The target is bS6, a protein of the bacterial small ribosomal subunit. The site lies mainly across its β-strands, where hydrophobic and charged side chains sit together, and extends onto neighbouring loops and a helix.

Target sequence: MNKYETLFILNPSLDEEGINTNVEKFKSVITNGGGEVENVDLWGKRKLAYEIDKVNEGIYVLVNFQSDAQLPKELDRVFRISDSIIRHLIISLEK

The starting design is a helical minibinder of 84 residues: SDEDDAEVEGMSWAELIVYLGENIDAVKKIAKDKSLSKKVRKAAKYAIKIASGKGVPIEQAQKIYRKLKRAMKKIYRLIKKLKQ

Modelled complex:
């Protein structure tokens, strides 16, 4: 099991219910893939570095998790097909 | 300064990415400033890549993160100067 961190940015038009639904969805991708969620930190609405489709802000969510090396690949795939995700990044906290 | 160095050492990867994105205009100025060393300008270019938030493959993100972390104390100090 390796330690990972993902930062994902949700569409700023989402209300609280929509944010919670998306956070639970991605937590489930982690747990269903055999990973373990260590921490979820909702940072809230923040300015983007670059404008995307005339959107200059997004809702930032940080998740720390542990998994094998295959789960981050599946999580990355799910992020890329999710309409609610503007941007995402996954890093290994291992060497 | 020592306070700046300690603050950077206390930042997580995600905090660093958010900080760089919120200060992206300053980072871009640092990347173009020929009065600064090539090493510093290159670190600023790495910061821009990471702050863009595109779905960067895990291996590539890890490599960029390592390079950025080594330079971040300098970049952080320069950003604070440009904002004052």
């Amino acid at each position: 099991m390796n330690k990972y961190e993902t930062l994902f940015i949700l569409n700023p038009s989402l209300d609280e219910e929509g944010i919670n639904t998306n956070v639970e969805k991605f937590k489930s991708v982690i747990t269903n893939g055999g990973g373990e969620v260590e921490n979820v930190d909702l940072w809230g609405k923040r300015k983007l570095a670059y404008e995307i489709d005339k959107v200059n802000e997004g809702i930032y969510v940080l998740v720390n998790f542990q998994s094998d090396a295959q789960l981050p690949k599946e999580l990355d795939r799910v992020f890329r097909i999710s309409d609610s995700i503007i941007r995402h990044l996954i890093i290994s906290l291992e060497k | 300064s020592d306070e700046d160095d300690a603050e950077v050492e206390g930042m997580s990867w995600a905090e660093l990415i958010v900080y760089l994105g919120e200060n992206i205009d300053a980072v871009k100025k640092i990347a173009k400033d020929k009065s600064l060393s090539k090493k510093v300008r290159k670190a600023a270019k790495y910061a821009i890549k990471i702050a863009s938030g595109k779905g960067v493959p895990i291996e590539q993100a890890q490599k960029i993160y390592r390079k950025l972390k080594r330079a971040m104390k300098k970049i952080y100090r320069l950003i604070k100067k440009l904002k004052q």

All structures and effects on binding described here come from a structure prediction model, not from laboratory measurements.

The first round makes the change W13F in the binder's second helix, where Trp13 rests against the target's Leu89 and Ile91. This is predicted to be very helpful, and it becomes the baseline. Phe13 keeps both partners, while the binder's Ala61 and Gln62 now reach Ile91 and its Lys54 forms a backbone hydrogen bond with target His88. The smaller ring probably lets the binder settle closer to the strand.

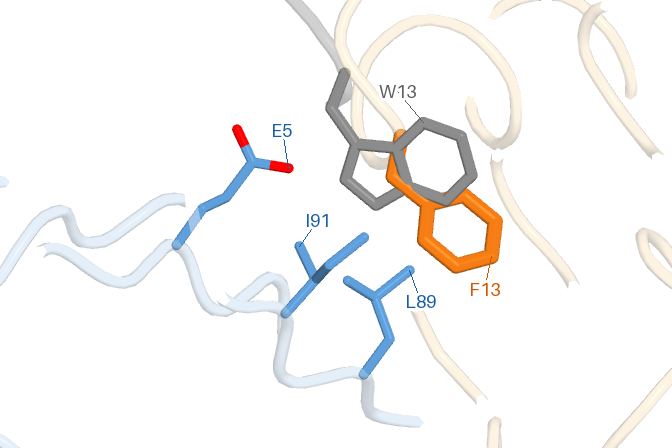
W13F with target Glu5, Leu89 and Ile91, showing the old side chain in gray, the new one in orange and target residues in blue. The close-ups each come from a single predicted structure, whose polar contacts are dashed; the text counts only contacts that most of the models share.

Next, A61Q alters the fourth-helix alanine that touches target Ile91. The change is predicted to be very harmful. Gln61 meets target Leu89 instead, and although binder Ser12 gains a hydrogen bond to target Glu5, contacts with the target's Leu7, Pro72 and His88 are lost. A longer, polar side chain seems to wedge the surfaces apart.

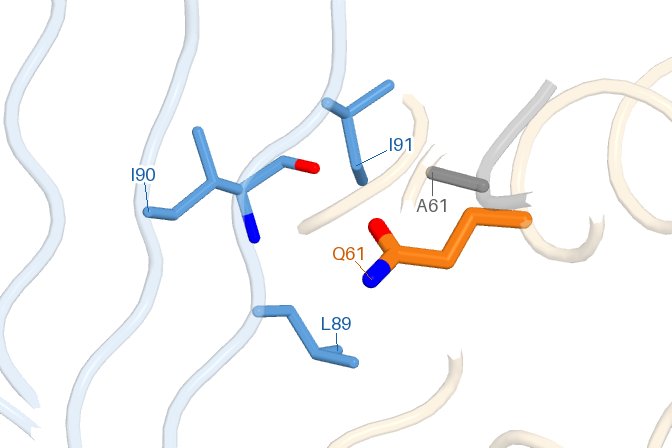
A61Q beside target Leu89, Ile90 and Ile91.

K54I replaces the binder's loop lysine, whose backbone pairs with target His88. It is predicted to be harmless but brings no gain, so the baseline stays. Ile54 loses the hydrogen bond and only grazes the target, suggesting that this bond is dispensable.

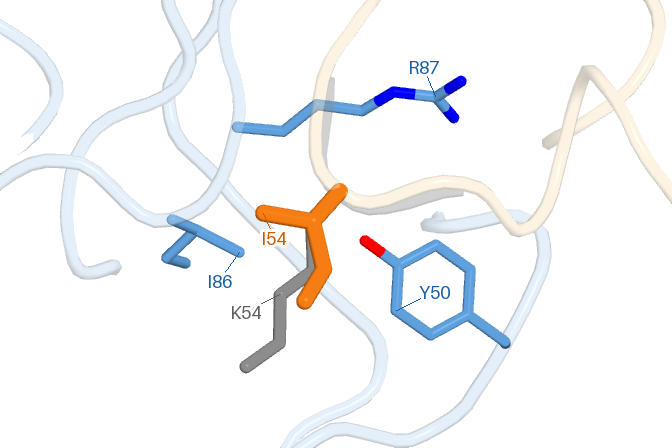
K54I near target Tyr50, Ile86 and Arg87.

In the same loop, G53R adds a side chain to a glycine that hydrogen-bonds through its backbone to target Arg87. The predicted effect is neutral. Arg53 keeps that bond, which needs no particular side chain, and adds nothing.

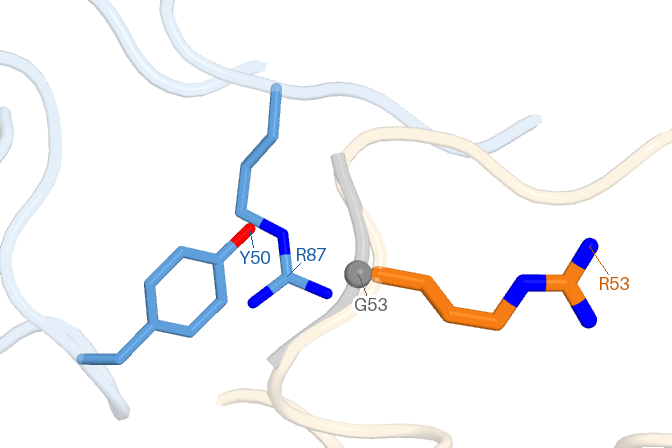
G53R with target Tyr50 and Arg87.

E59R reverses a charge in the binder's fourth helix, where Glu59 just brushes target Lys73. This too is predicted to be harmless. Arg59 finds no lasting partner, so the position appears peripheral.

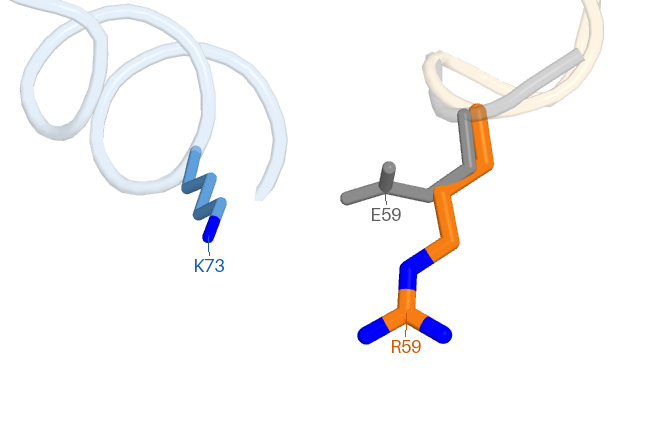
E59R and target Lys73.

The next round pairs E22D in the second helix with A51Y in the third. Glu22 forms a salt bridge with target Arg46, and the Ala51 backbone bonds to target Arg87. Together the changes are predicted to be harmful. Both interactions survive and Tyr51 reaches target Leu48, but binder Ala14 leaves target Trp43 and the backbone bond to target His88 goes. Either the shorter acid or the bulky ring could be responsible.

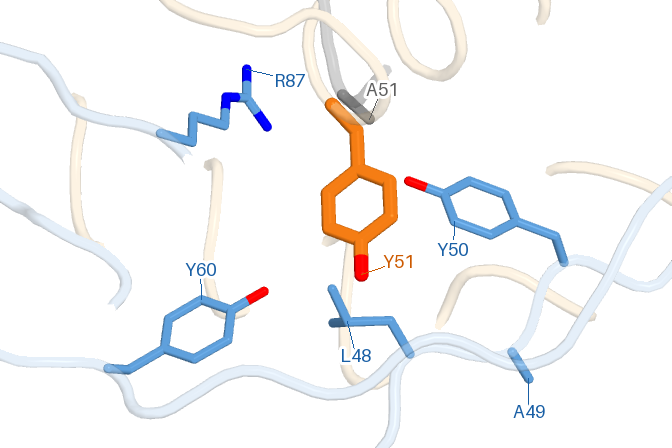
A51Y among target Leu48, Ala49, Tyr50, Tyr60 and Arg87.

I50E and K54Q alter two binder residues that make backbone hydrogen bonds, third-helix Ile50 to target Arg87 and loop Lys54 to target His88. The pair is predicted to be harmless, without benefit. Glu50 retains its bond, whereas Gln54 keeps only glancing contacts, much as isoleucine does there.

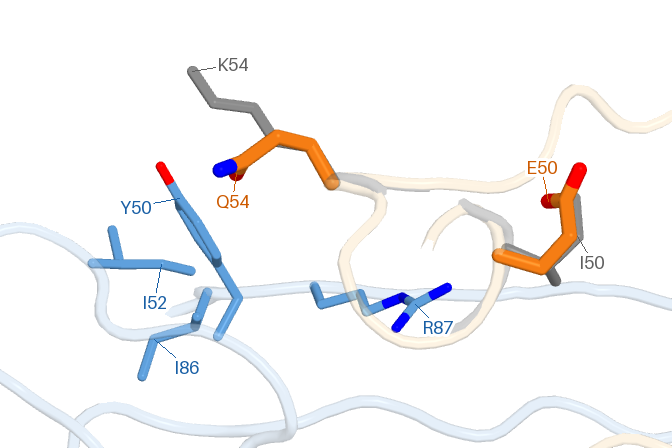
K54Q and I50E with target Tyr50, Ile52, Ile86 and Arg87.

F13V removes the binder's ring that lies on target Leu89 and Ile91. This change is predicted to be harmful. Val13 still touches both, but binder Ala61 loses Ile91. Since phenylalanine outranks both tryptophan and valine, the patch seems to prefer a hydrophobic side chain of intermediate size.

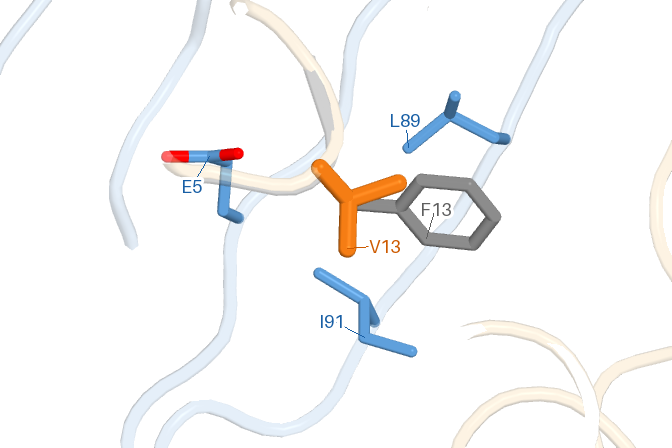
F13V with target Glu5, Leu89 and Ile91.

One turn along the second helix, I17Y replaces an isoleucine in contact with target Leu7. It is predicted to be neutral. Tyr17 leans on target Leu89 and hydrogen-bonds to target Arg87, while the backbone bond to target His88 disappears. Gains and losses may simply cancel.

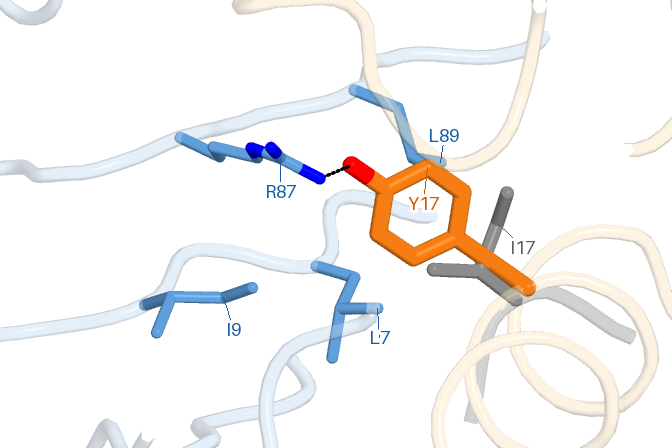
I17Y amid target Leu7, Ile9, Arg87 and Leu89.

D25G and I50R come together. Asp25, in the binder's second helix, skims target Lys47, and Ile50 has its backbone bond to target Arg87. The combination is predicted to be harmless, and the baseline still carries only W13F. Gly25 has no stable contact and Arg50 preserves the bond. Position 50 thus accepts either charge, presumably because its backbone does the work.

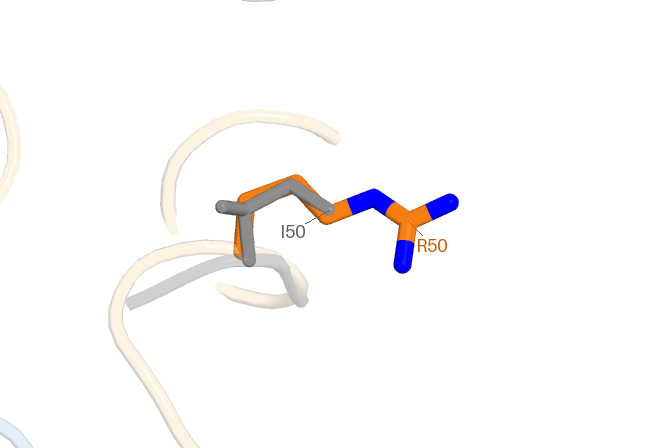
I50R, with no target residue close enough to draw.

V18A trims a second-helix valine that sits against the target's Trp43, Arg46 and Tyr60. The change is predicted to be helpful and joins the baseline. Ala18 keeps both aromatic partners. Elsewhere, binder Ile58 gains contact with target Asp76, and binder Glu22 gives up its salt bridge to Arg46. A methyl group may seat the helix more comfortably on the two rings, outweighing the lost charge pair.

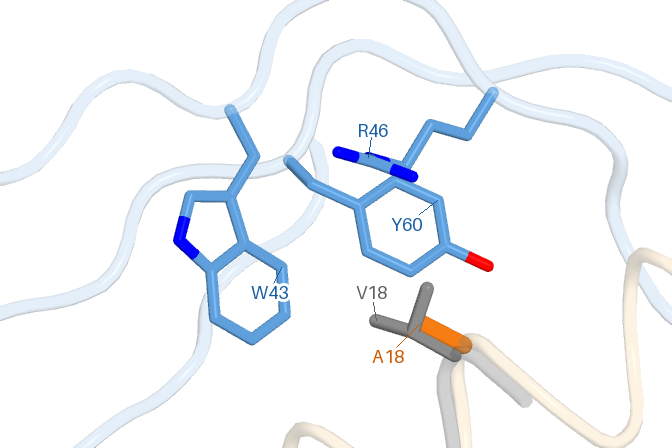
V18A facing target Trp43, Arg46 and Tyr60.

In the third helix, S52K lengthens a serine that touches target Tyr50. This is predicted to be harmless, and the baseline keeps serine. Lys52 lies against the same ring, with no evident partner for its charge.

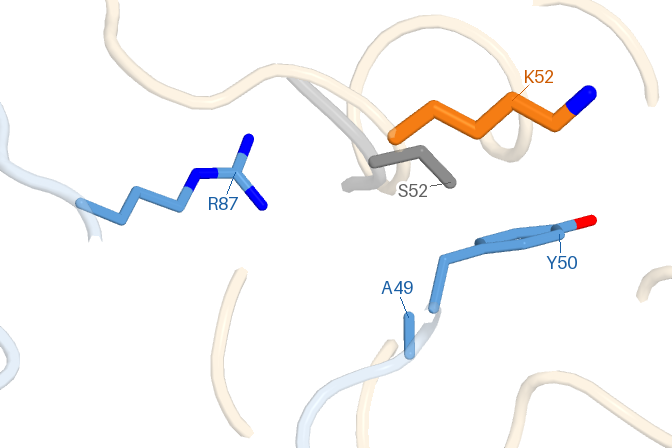
S52K near target Ala49, Tyr50 and Arg87.

E22W replaces the binder glutamate that now hydrogen-bonds to the backbone of target Lys47. The change is predicted to be very harmful. Trp22 lies against target Arg46 and the whole binder shifts, breaking the contacts of its Ile50, Val56 and Ala61 with target Arg87, Leu89 and Ile91, respectively. Exchanging a polar anchor for a large ring probably disturbs the fit well beyond this position.

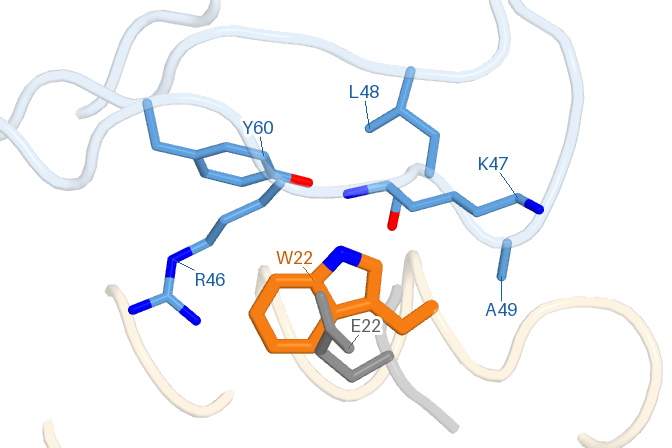
E22W with target Arg46, Lys47, Leu48, Ala49 and Tyr60.

G53K and G55S replace two glycines in the binder's loop. Gly53 has its backbone bond to target Arg87, and Gly55 lightly touches target Arg87 and His88. The pair is predicted to be helpful, and both enter the baseline. Ser55 hydrogen-bonds to target Arg80 and rests on His88, while Lys53 only brushes Arg87 and binder Val56 loses target Leu89. The serine's new contacts are a plausible cause, as is a less flexible loop, but neither change is tested alone.

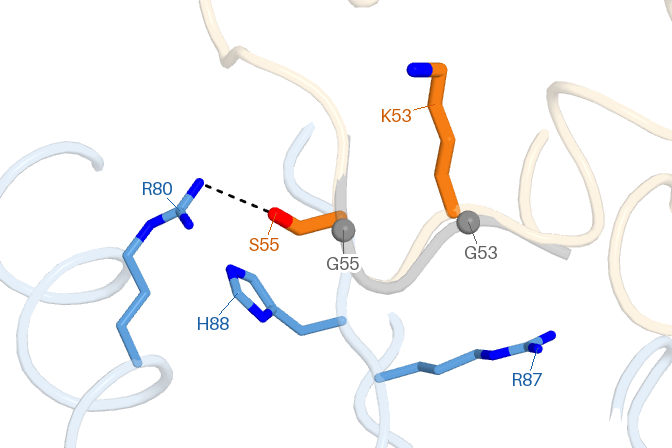
G55S and G53K beside target Arg80, Arg87 and His88.

A14K puts lysine in the second helix, where Ala14 nestles against target Leu7 and Trp43 and bonds through its backbone to target Glu5. It is predicted to be very harmful. Lys14 forms a salt bridge with Glu5 and touches target Leu7 and Leu62, and binder Ile17 gains target Leu89, yet both Lys14 and its neighbour Glu15 are out of contact with Trp43. The space is probably too tight for lysine, however well the charges match.

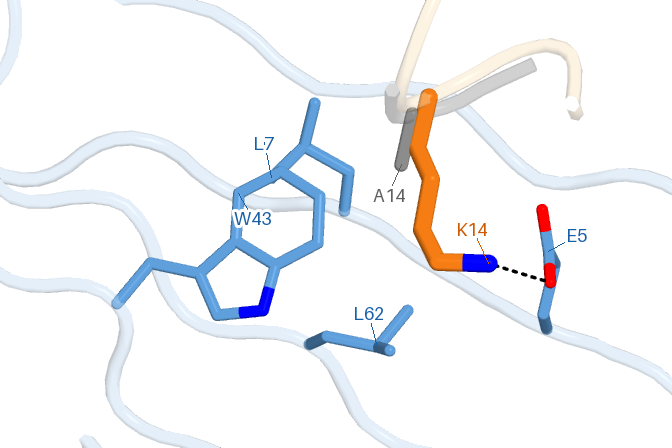
A14K among target Glu5, Leu7, Trp43 and Leu62.

S12Q extends a loop serine just before the binder's second helix, which makes only faint contact with target Glu5. The change is predicted to be neutral and is not kept. Gln12 lies against Glu5 and hydrogen-bonds to it, but such a bond may do little more than replace one to water.

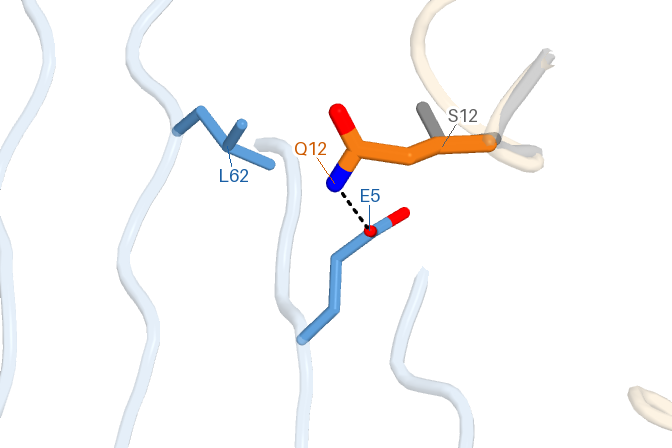
S12Q with target Glu5 and Leu62.

The best design carries W13F, V18A, G53K and G55S, and is predicted to be far better than the start: SDEDDAEVEGMSFAELIAYLGENIDAVKKIAKDKSLSKKVRKAAKYAIKIASKKSVPIEQAQKIYRKLKRAMKKIYRLIKKLKQ

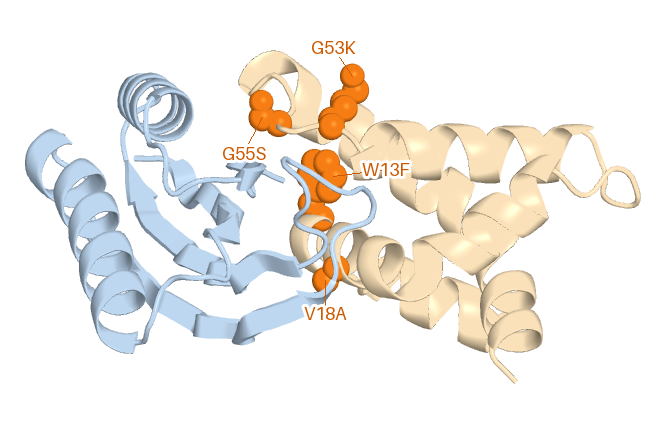
The final complex, with the target pale blue, the binder pale orange and the side chains that differ from the start as orange spheres.

The predictions favor a binder that lies close against the strands of bS6, using compact hydrophobic side chains. That means phenylalanine at binder position 13 for target Leu89 and Ile91, and alanine at 14, 18 and 61, facing the target's Leu7 and Trp43, its Trp43 and Tyr60, and its Ile91, respectively. The binder's Ile58, Gln62 and Tyr65 extend the interface over target Ile90 to Ser92, though no alternatives are tried there.

Around this core, the predictions favor glutamate at binder position 22 and the loop combination of Lys53 and Ser55, with the serine reaching target Arg80. Binder positions 12, 17, 25, 50, 52, 54 and 59 tolerate the replacements tried without gaining from them. What the predictions disfavor is extra bulk at 14, 22 or 61, and a side chain too large or too small at 13. A new local contact, even a salt bridge, is not expected to pay for disturbing the fit elsewhere.